# Design review: a minibinder for a Pokkaliibacter type III secretion chaperone

This site asks a binder to satisfy the backbone hydrogen bonds of an exposed β-strand edge, cover the hydrophobic patch beside it, and accommodate a polar, partly acidic loop. The target is a type III secretion system chaperone from Pokkaliibacter, and the starting design is a 91-residue minibinder. Every structure here, and every gain, loss or tie, is computed rather than measured.

Target sequence: MSQPQPLFSNLLAQIMERLGIQDFDRQAICFRFTFAAEPALFLCQRDNGWAELQCNAAHLTALQAPQVALSLLELQGRQGGPLFVIACERDSGVVRVMYRFCLAGSQAHEVIDLIQGMRSFVSQVCAVVAQQPSPHSRSIAAEGSPESFRLNPLLRLQNR

Starting binder: SIKDHEYEVTMTYDPKTGLAKVIISAKANTPVPLDPRVLELFEKYGVEFVVTVVLANRDGSETYYFVYEAEGMTLEEFEKLYKELDELINQ

Modelled complex:
């Protein structure tokens, strides 16, 4: 098991403080957020002073993969803020969203903003995967917004 | 009964904003069944689910934190919620 890094432990403690959680293992190196009706997000320590947010956002079938993969590349390229990375695992069909960041100079409020951004981006990924490509419905895919955007309760605690 | 569930409850209140938080923590591998009476109490006071946070402990177990909150709660409402929840827990 990797040794906890002080910068990650400090970030974890600040996030837990903002949530109101005071009694926790300060040496944890990965934790999971589960919001209602959403895929779980993971915040994990990585080597050399990095951390990573990740989410298994969706699952591709073999039949949908070529057109959906192209649409996912287009979605990835249109990002204007933090550049979330989309990766697909060939064997499992899992569509993973990831963002690595340097712990030095990162503050808890910035990481909370990243979490909210990933939730929003994952919703867009899920919407793209949910579409079935056909010749008549390719232009409809430009509608691309998630069906619903849930309030971000995590930010409600810190950033009203 | 709520005592059959191996969990701890922490409550905080910010009188400036009226923000109340209820944190329910439990060890991994123990289901945290949502006692219908607790859910009914939360609904009565406008306490809403925020997020579940799970930490992987060094011993290989997991700790679950269920985060709930209510906005705009008066101190009197918070004290009533605290007392009613405590009574449910200690049945």
């Amino acid at each position: 098991m990797s040794q906890p890094q002080p910068l990650f432990s400090n970030l974890l403690a600040q996030i837990m403080e903002r949530l109101g959680i005071q009694d926790f293992d300060r040496q944890a190196i990965c934790f999971r957020f589960t919001f209602a009706a959403e895929p779980a997000l993971f915040l994990c320590q990585r080597d050399n002073g990095w951390a990573e947010l990740q989410c298994n956002a969706a699952h591709l079938t073999a039949l949908q993969a070529p057109q959906v993969a192209l649409s996912l590349l287009e979605l990835q390229g249109r990002q204007g803020g933090p550049l979330f990375v989309i990766a697909c695992e060939r064997d499992s069909g899992v569509v993973r969203v990831m963002y690595r960041f340097c712990l030095a100079g990162s503050q808890a409020h910035e990481v909370i903003d990243l979490i909210q951004g990933m939730r929003s981006f994952v919703s867009q990924v899920c919407a793209v995967v949910a579409q079935q490509p056909s010749p008549h419905s390719r232009s409809i895919a430009a509608e691309g917004s998630p069906e619903s955007f849930r309030l971000n309760p995590l930010l409600r605690l810190q950033n009203r | 009964s709520i005592k059959d569930h191996e969990y701890e409850v922490t409550m905080t209140y910010d009188p400036k904003t009226g923000l109340a938080k209820v944190i329910i923590s439990a060890k991994a591998n123990t289901p945290v069944p949502l006692d219908p009476r607790v859910l009914e109490l939360f609904e009565k006071y406008g306490v809403e689910f925020v997020v579940t946070v799970v930490l992987a402990n060094r011993d290989g177990s997991e700790t679950y934190y269920f985060v709930y909150e209510a906005e705009g709660m008066t101190l009197e409402e918070f004290e009533k919620l605290y007392k009613e929840l405590d009574e449910l827990i200690n049945q």

The binder's third strand pairs with the target's edge, with binder Thr52 and Val54 bonding to the backbone of target Thr34 and Arg32. Each round mutates the reference, meaning the best binder so far, and only improvements are carried forward.

## Round 1: histidine in place of Arg58

Histidine in place of Arg58 is predicted to make the binder tighter than the starting design. In this binder loop, arginine hydrogen-bonds to target Gln27. Histidine packs against target Asp25 and Gln27 and hydrogen-bonds to Asp25, including through backbone.

The pose shifts: binder Ala56 gains a backbone bond with target Cys30 and binder Asn57 meets target Asp25, while binder Tyr64 loses its bond to target Arg32. The shorter side chain may let the loop settle closer and extend the strand pairing. This variant becomes the reference.

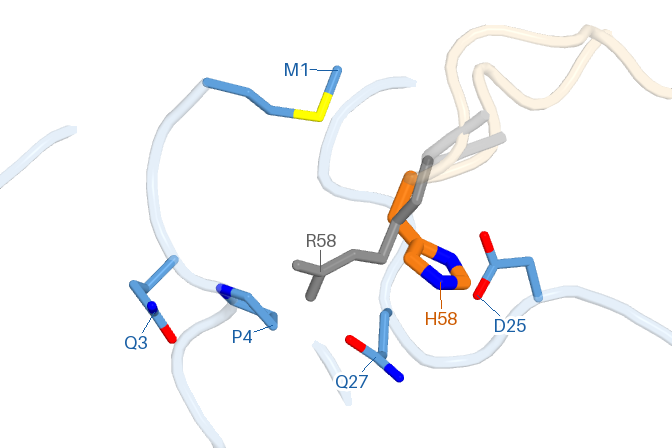
Histidine (orange) in place of binder Arg58 (gray), with target residues including Asp25 and Gln27 in blue. Here and below, any dashes link polar atoms that lie close in one sampled model; the description keeps to bonds found in a majority of the models.

## Round 2: tryptophan in place of Phe49

With tryptophan in place of Phe49, the binder is expected to grip more loosely than the reference. Phenylalanine, on the third strand, rests against target Ala36. Tryptophan also reaches target Thr34, Phe35 and Leu151, and the binder moves. The added contacts do not explain the loss.

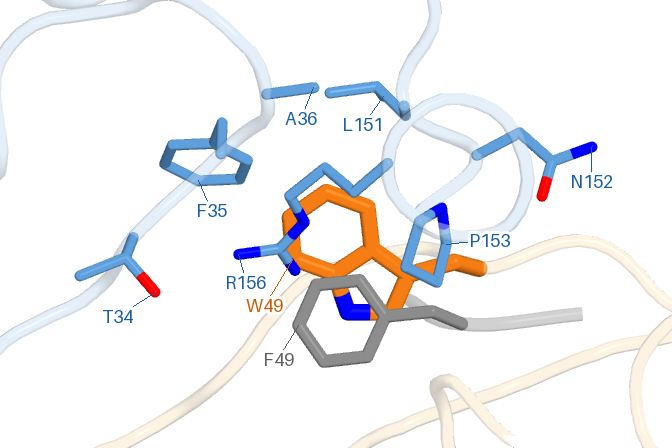
Tryptophan in place of binder Phe49, near target Thr34, Phe35, Ala36 and Leu151.

## Round 3: arginine in place of Tyr65

The variant with arginine in place of Tyr65 is predicted to bind far worse. Tyrosine, on the fourth strand, covers target Met16, Ile21 and Phe24 and hydrogen-bonds to the backbone of target Asp23. The variant cannot be placed reliably, so its contacts are unknown. A flexible, charged side chain plausibly suits this hydrophobic patch poorly.

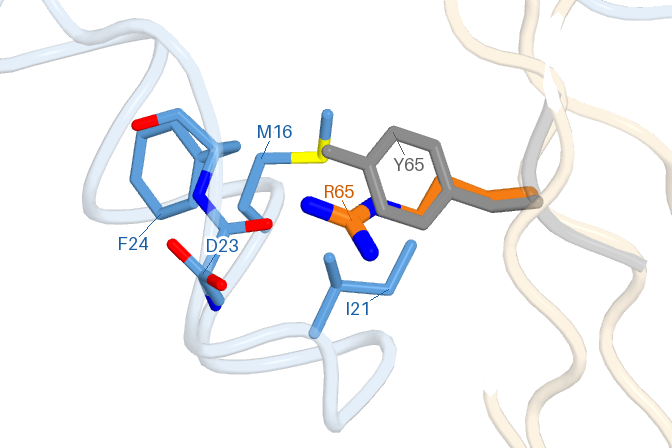
Arginine in place of binder Tyr65, overlaid on the reference pose beside target Met16, Ile21, Asp23 and Phe24.

## Round 4: phenylalanine in place of Tyr65

Phenylalanine in place of Tyr65 leaves predicted binding neither tighter nor looser. The ring still meets target Ile21 and Phe24, but gives up Met16 and the bond to Asp23. This suggests that the ring matters more than the hydroxyl. The reference keeps tyrosine.

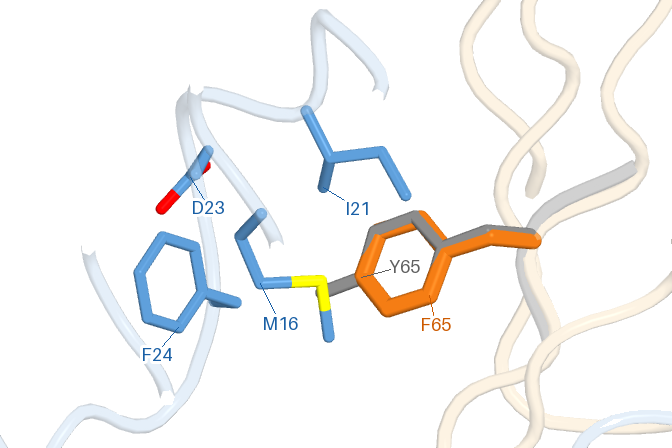
Phenylalanine in place of binder Tyr65, with target Met16, Ile21, Asp23 and Phe24.

## Round 5: methionine in place of Val51

Once methionine stands in place of Val51, the modelled grip is looser. Valine, on the third strand, sits against target Phe33 and Phe35. Methionine keeps both and adds target Leu19 and Leu157, but the pose changes and binder Phe49 leaves target Ala36. The extra length may unseat the neighbouring part of the strand.

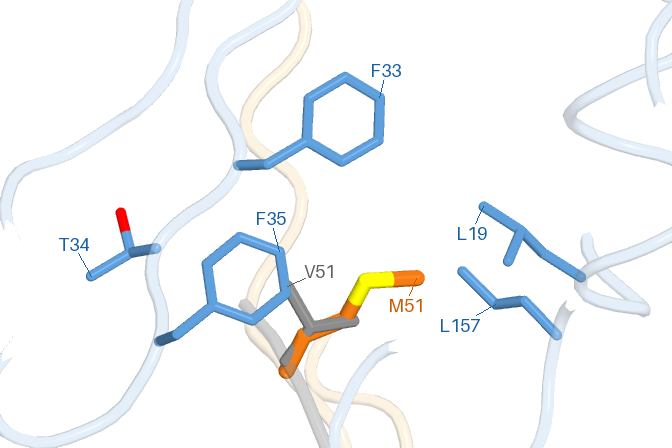
Methionine in place of binder Val51, among target Leu19, Phe33, Phe35 and Leu157.

## Round 6: phenylalanine in place of Val51

The variant with phenylalanine in place of Val51 is computed to bind worse. The ring retains valine's partners and adds target Leu19, Pro153 and Leu154. In the shifted pose, binder Glu62 gains a salt bridge with target Arg32, but binder Phe49 again loses target Ala36. Both substitutions point to limited room here.

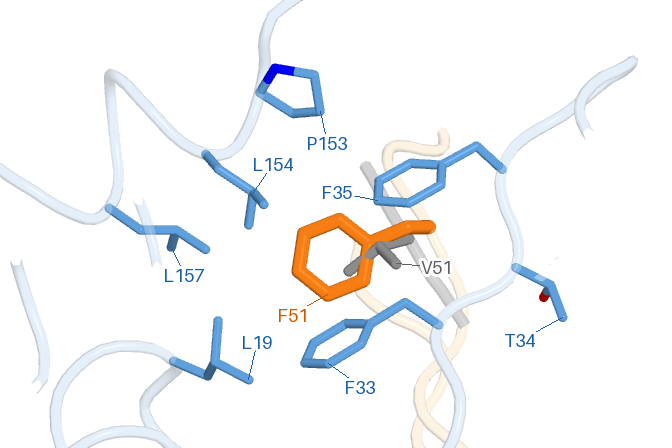
Phenylalanine in place of binder Val51, among target Leu19, Phe33, Phe35, Pro153 and Leu154.

## Round 7: methionine in place of Lys21

Methionine in place of Lys21 is predicted to give a looser binder. Lysine, on the second strand, hydrogen-bonds to the backbone of Arg18 in the target's helix. Methionine cannot donate that bond and lies against target Leu19 as the pose shifts. In this setting, the nonpolar contact seems a poor exchange.

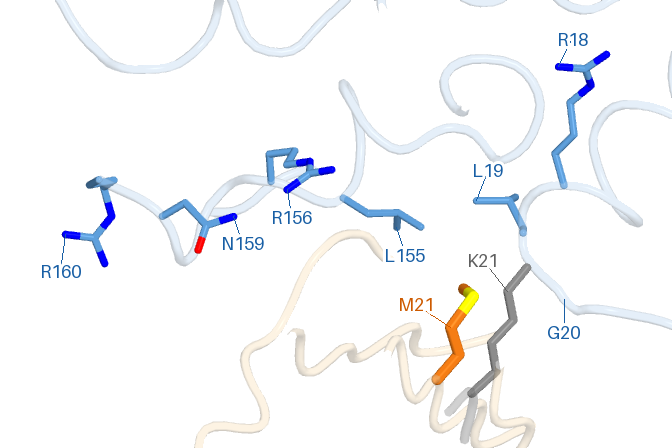
Methionine in place of binder Lys21, near target Arg18, Leu19 and Gly20.

## Round 8: leucine in place of Val53

With leucine in place of Val53, the binder is expected to hold less tightly. Valine, in the paired strand, contacts target Met16 and Phe33. Leucine keeps Phe33 but trades Met16 for target Leu19 and Phe31, and the binder shifts. As at binder position 51, a compact, β-branched residue may fit better.

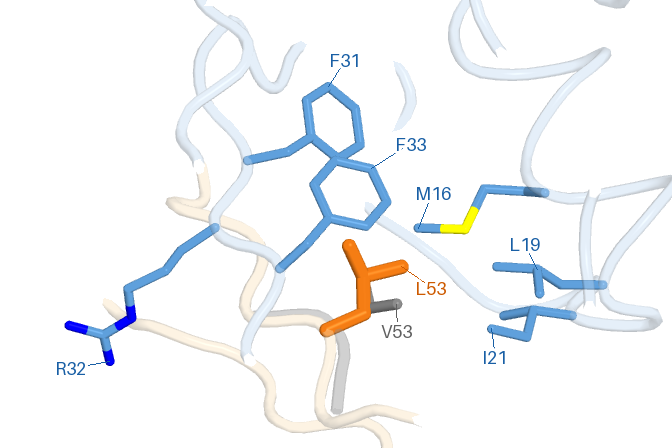
Leucine in place of binder Val53, with target Met16, Leu19, Phe31 and Phe33.

## Round 9: histidine in place of Tyr65

The variant with histidine in place of Tyr65 is predicted to bind worse. Of tyrosine's partners, histidine keeps only target Ile21. The pose moves, and binder Glu62 and Tyr64 engage target Arg32, while the binder loop loses backbone bonds to target Cys30 and Asp25. Together, the substitutions here suggest a need for a large, hydrophobic ring.

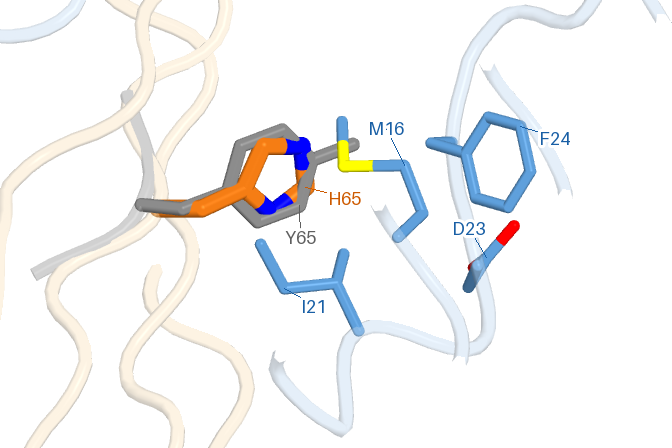
Histidine in place of binder Tyr65, beside target Met16, Ile21, Asp23 and Phe24.

## Round 10: glycine in place of Asn57

Glycine in place of Asn57 makes for a looser binder in the prediction. Asparagine rests against target Asp25, which glycine only grazes. As the pose shifts, binder Ala56 loses its bond with target Cys30 and binder His58 its packing against Asp25, although binder Tyr64 regains target Arg32. Glycine may leave the loop too flexible.

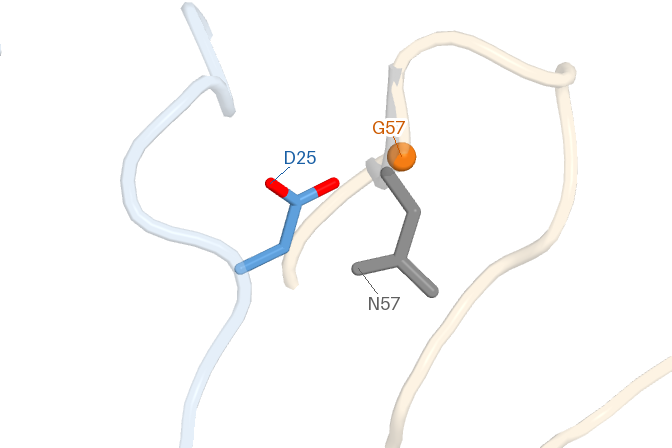
Glycine in place of binder Asn57, next to target Asp25.

## Round 11: isoleucine in place of Leu55

With isoleucine in place of Leu55, the modelled grip is about as tight as the reference's. Leucine, ending the third strand, contacts target Leu12, Met16, Phe24, Asp25, Ala28 and Phe31. Isoleucine, in a shifted pose, keeps only Met16, Phe24 and Phe31, so the others appear dispensable. The reference is unchanged.

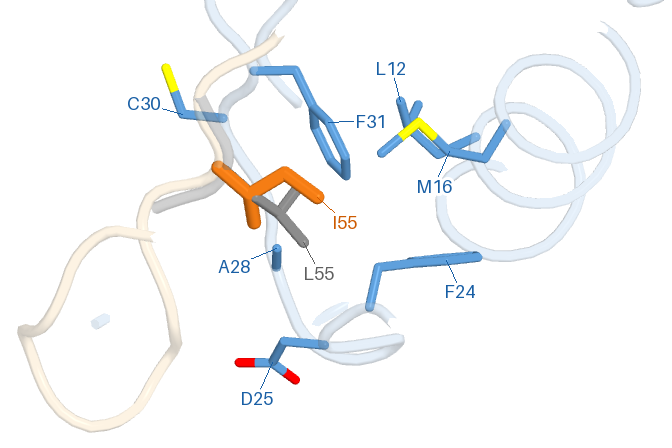
Isoleucine in place of binder Leu55, with target Leu12, Met16, Phe24, Asp25, Ala28 and Phe31.

## Round 12: valine in place of Ala56

The variant with valine in place of Ala56 is predicted to bind about equally well. Either loop residue makes the same backbone bond with target Cys30, which probably explains why the larger side chain adds nothing. Alanine stays.

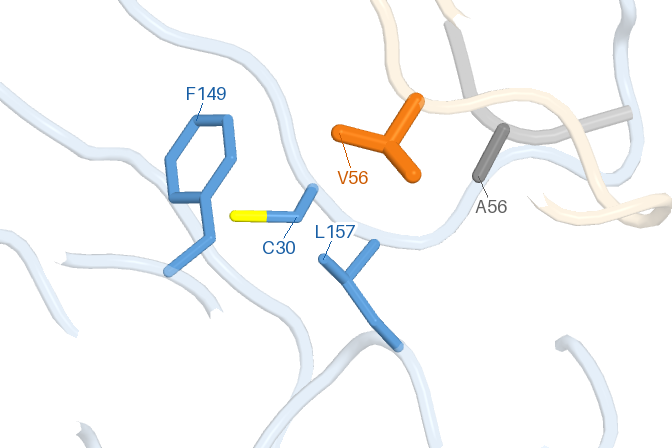
Valine in place of binder Ala56, with target Cys30, Phe149 and Leu157.

## Round 13: proline in place of Leu55

Proline in place of Leu55 is predicted to make a far tighter binder. Of leucine's broad contacts, proline retains only target Phe31. The binder resettles, with its Ser25 bonding to the backbone of target Gly20 and its Val51 reaching target Leu19 and Thr34. Binder Lys21 loses target Arg18, and binder Ile23 loses target Ile21.

Proline restricts the backbone and may fix a favorable shape where strand becomes loop, though the contacts alone do not explain so large a gain. This variant, which retains His58, becomes the reference.

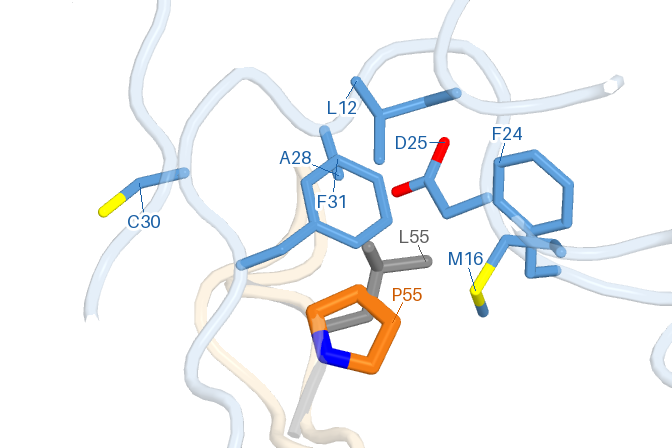
Proline in place of binder Leu55, with target Met16, Phe24, Cys30 and Phe31.

## Round 14: isoleucine in place of Val54

With isoleucine in place of Val54, the binder is expected to grip about as tightly as the new reference. Both strand residues lie against target Arg32 and pair with its backbone. Binder Phe49 loses target Ala36 and binder Val51 loses target Thr34, at no evident cost. Valine stays.

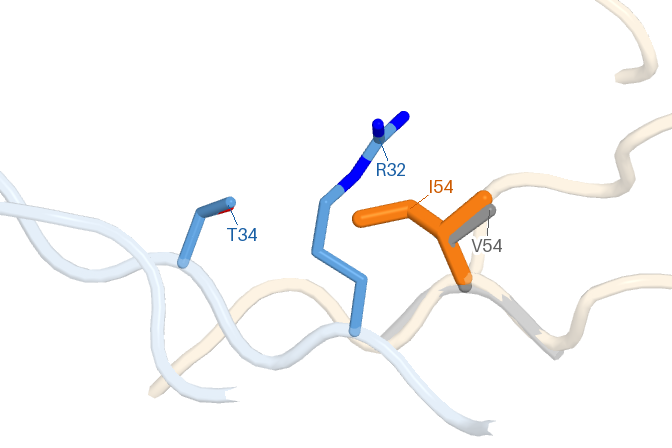
Isoleucine in place of binder Val54, with the earlier binder overlaid on the new pose near target Arg32 and Thr34.

## Round 15: valine in place of Glu62

The variant with valine in place of Glu62 is computed to bind worse. In the reference, this loop glutamate forms a salt bridge with target Arg32, whereas valine finds no lasting partner. The pose shifts, restoring binder Lys21's bond to target Arg18 but breaking binder Ser25's to target Gly20, and hydrophobic packing rearranges. Losing the charge pair is a plausible cause, and glutamate stays.

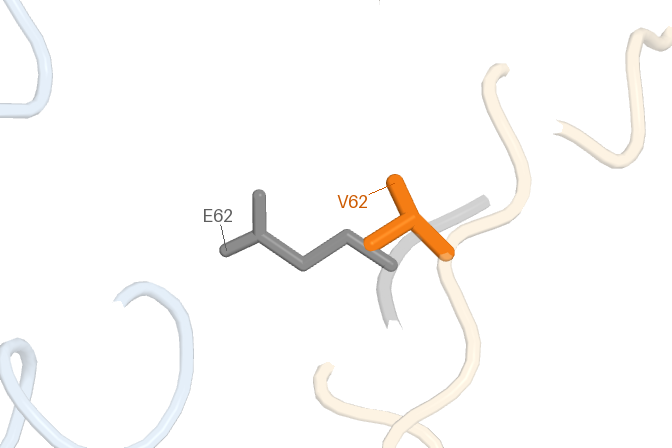
Valine in place of binder Glu62, with the earlier binder overlaid on the new pose and no target residue near enough to draw.

## The final design and what the target wants

The best design comes from round 13, with histidine in place of Arg58 and proline in place of Leu55. It is predicted to bind far better than the start, and its interface is modelled with confidence.

Final binder: SIKDHEYEVTMTYDPKTGLAKVIISAKANTPVPLDPRVLELFEKYGVEFVVTVVPANHDGSETYYFVYEAEGMTLEEFEKLYKELDELINQ

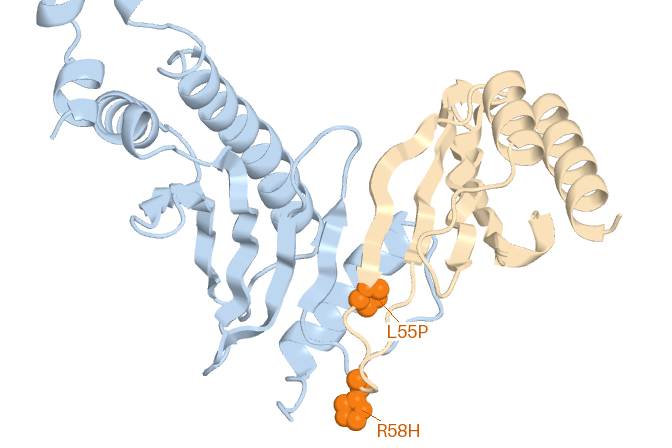
The final complex, with the target pale blue, the binder pale orange, and binder Pro55 and His58 as orange spheres.

The predictions favor backbone pairing from binder positions 52, 54 and 56 to target Thr34, Arg32 and Cys30, with slightly larger side chains tolerated at 54 and 56. They favor proline at binder position 55, followed by a loop whose Asn57 and His58 lie against target Asp25.

Over the hydrophobic patch, they favor compact valines at binder positions 51 and 53, and tyrosine or phenylalanine at 65. In the final pose, they also favor glutamate at binder position 62, opposite target Arg32.

The binder changes to avoid, by these predictions, are extra bulk at 49, 51 or 53, arginine or histidine at 65, glycine at 57, valine at 62 and, at least before proline is introduced, methionine at 21. Touching more target residues does not by itself improve predicted binding; how the strand and loop sit appears to matter more.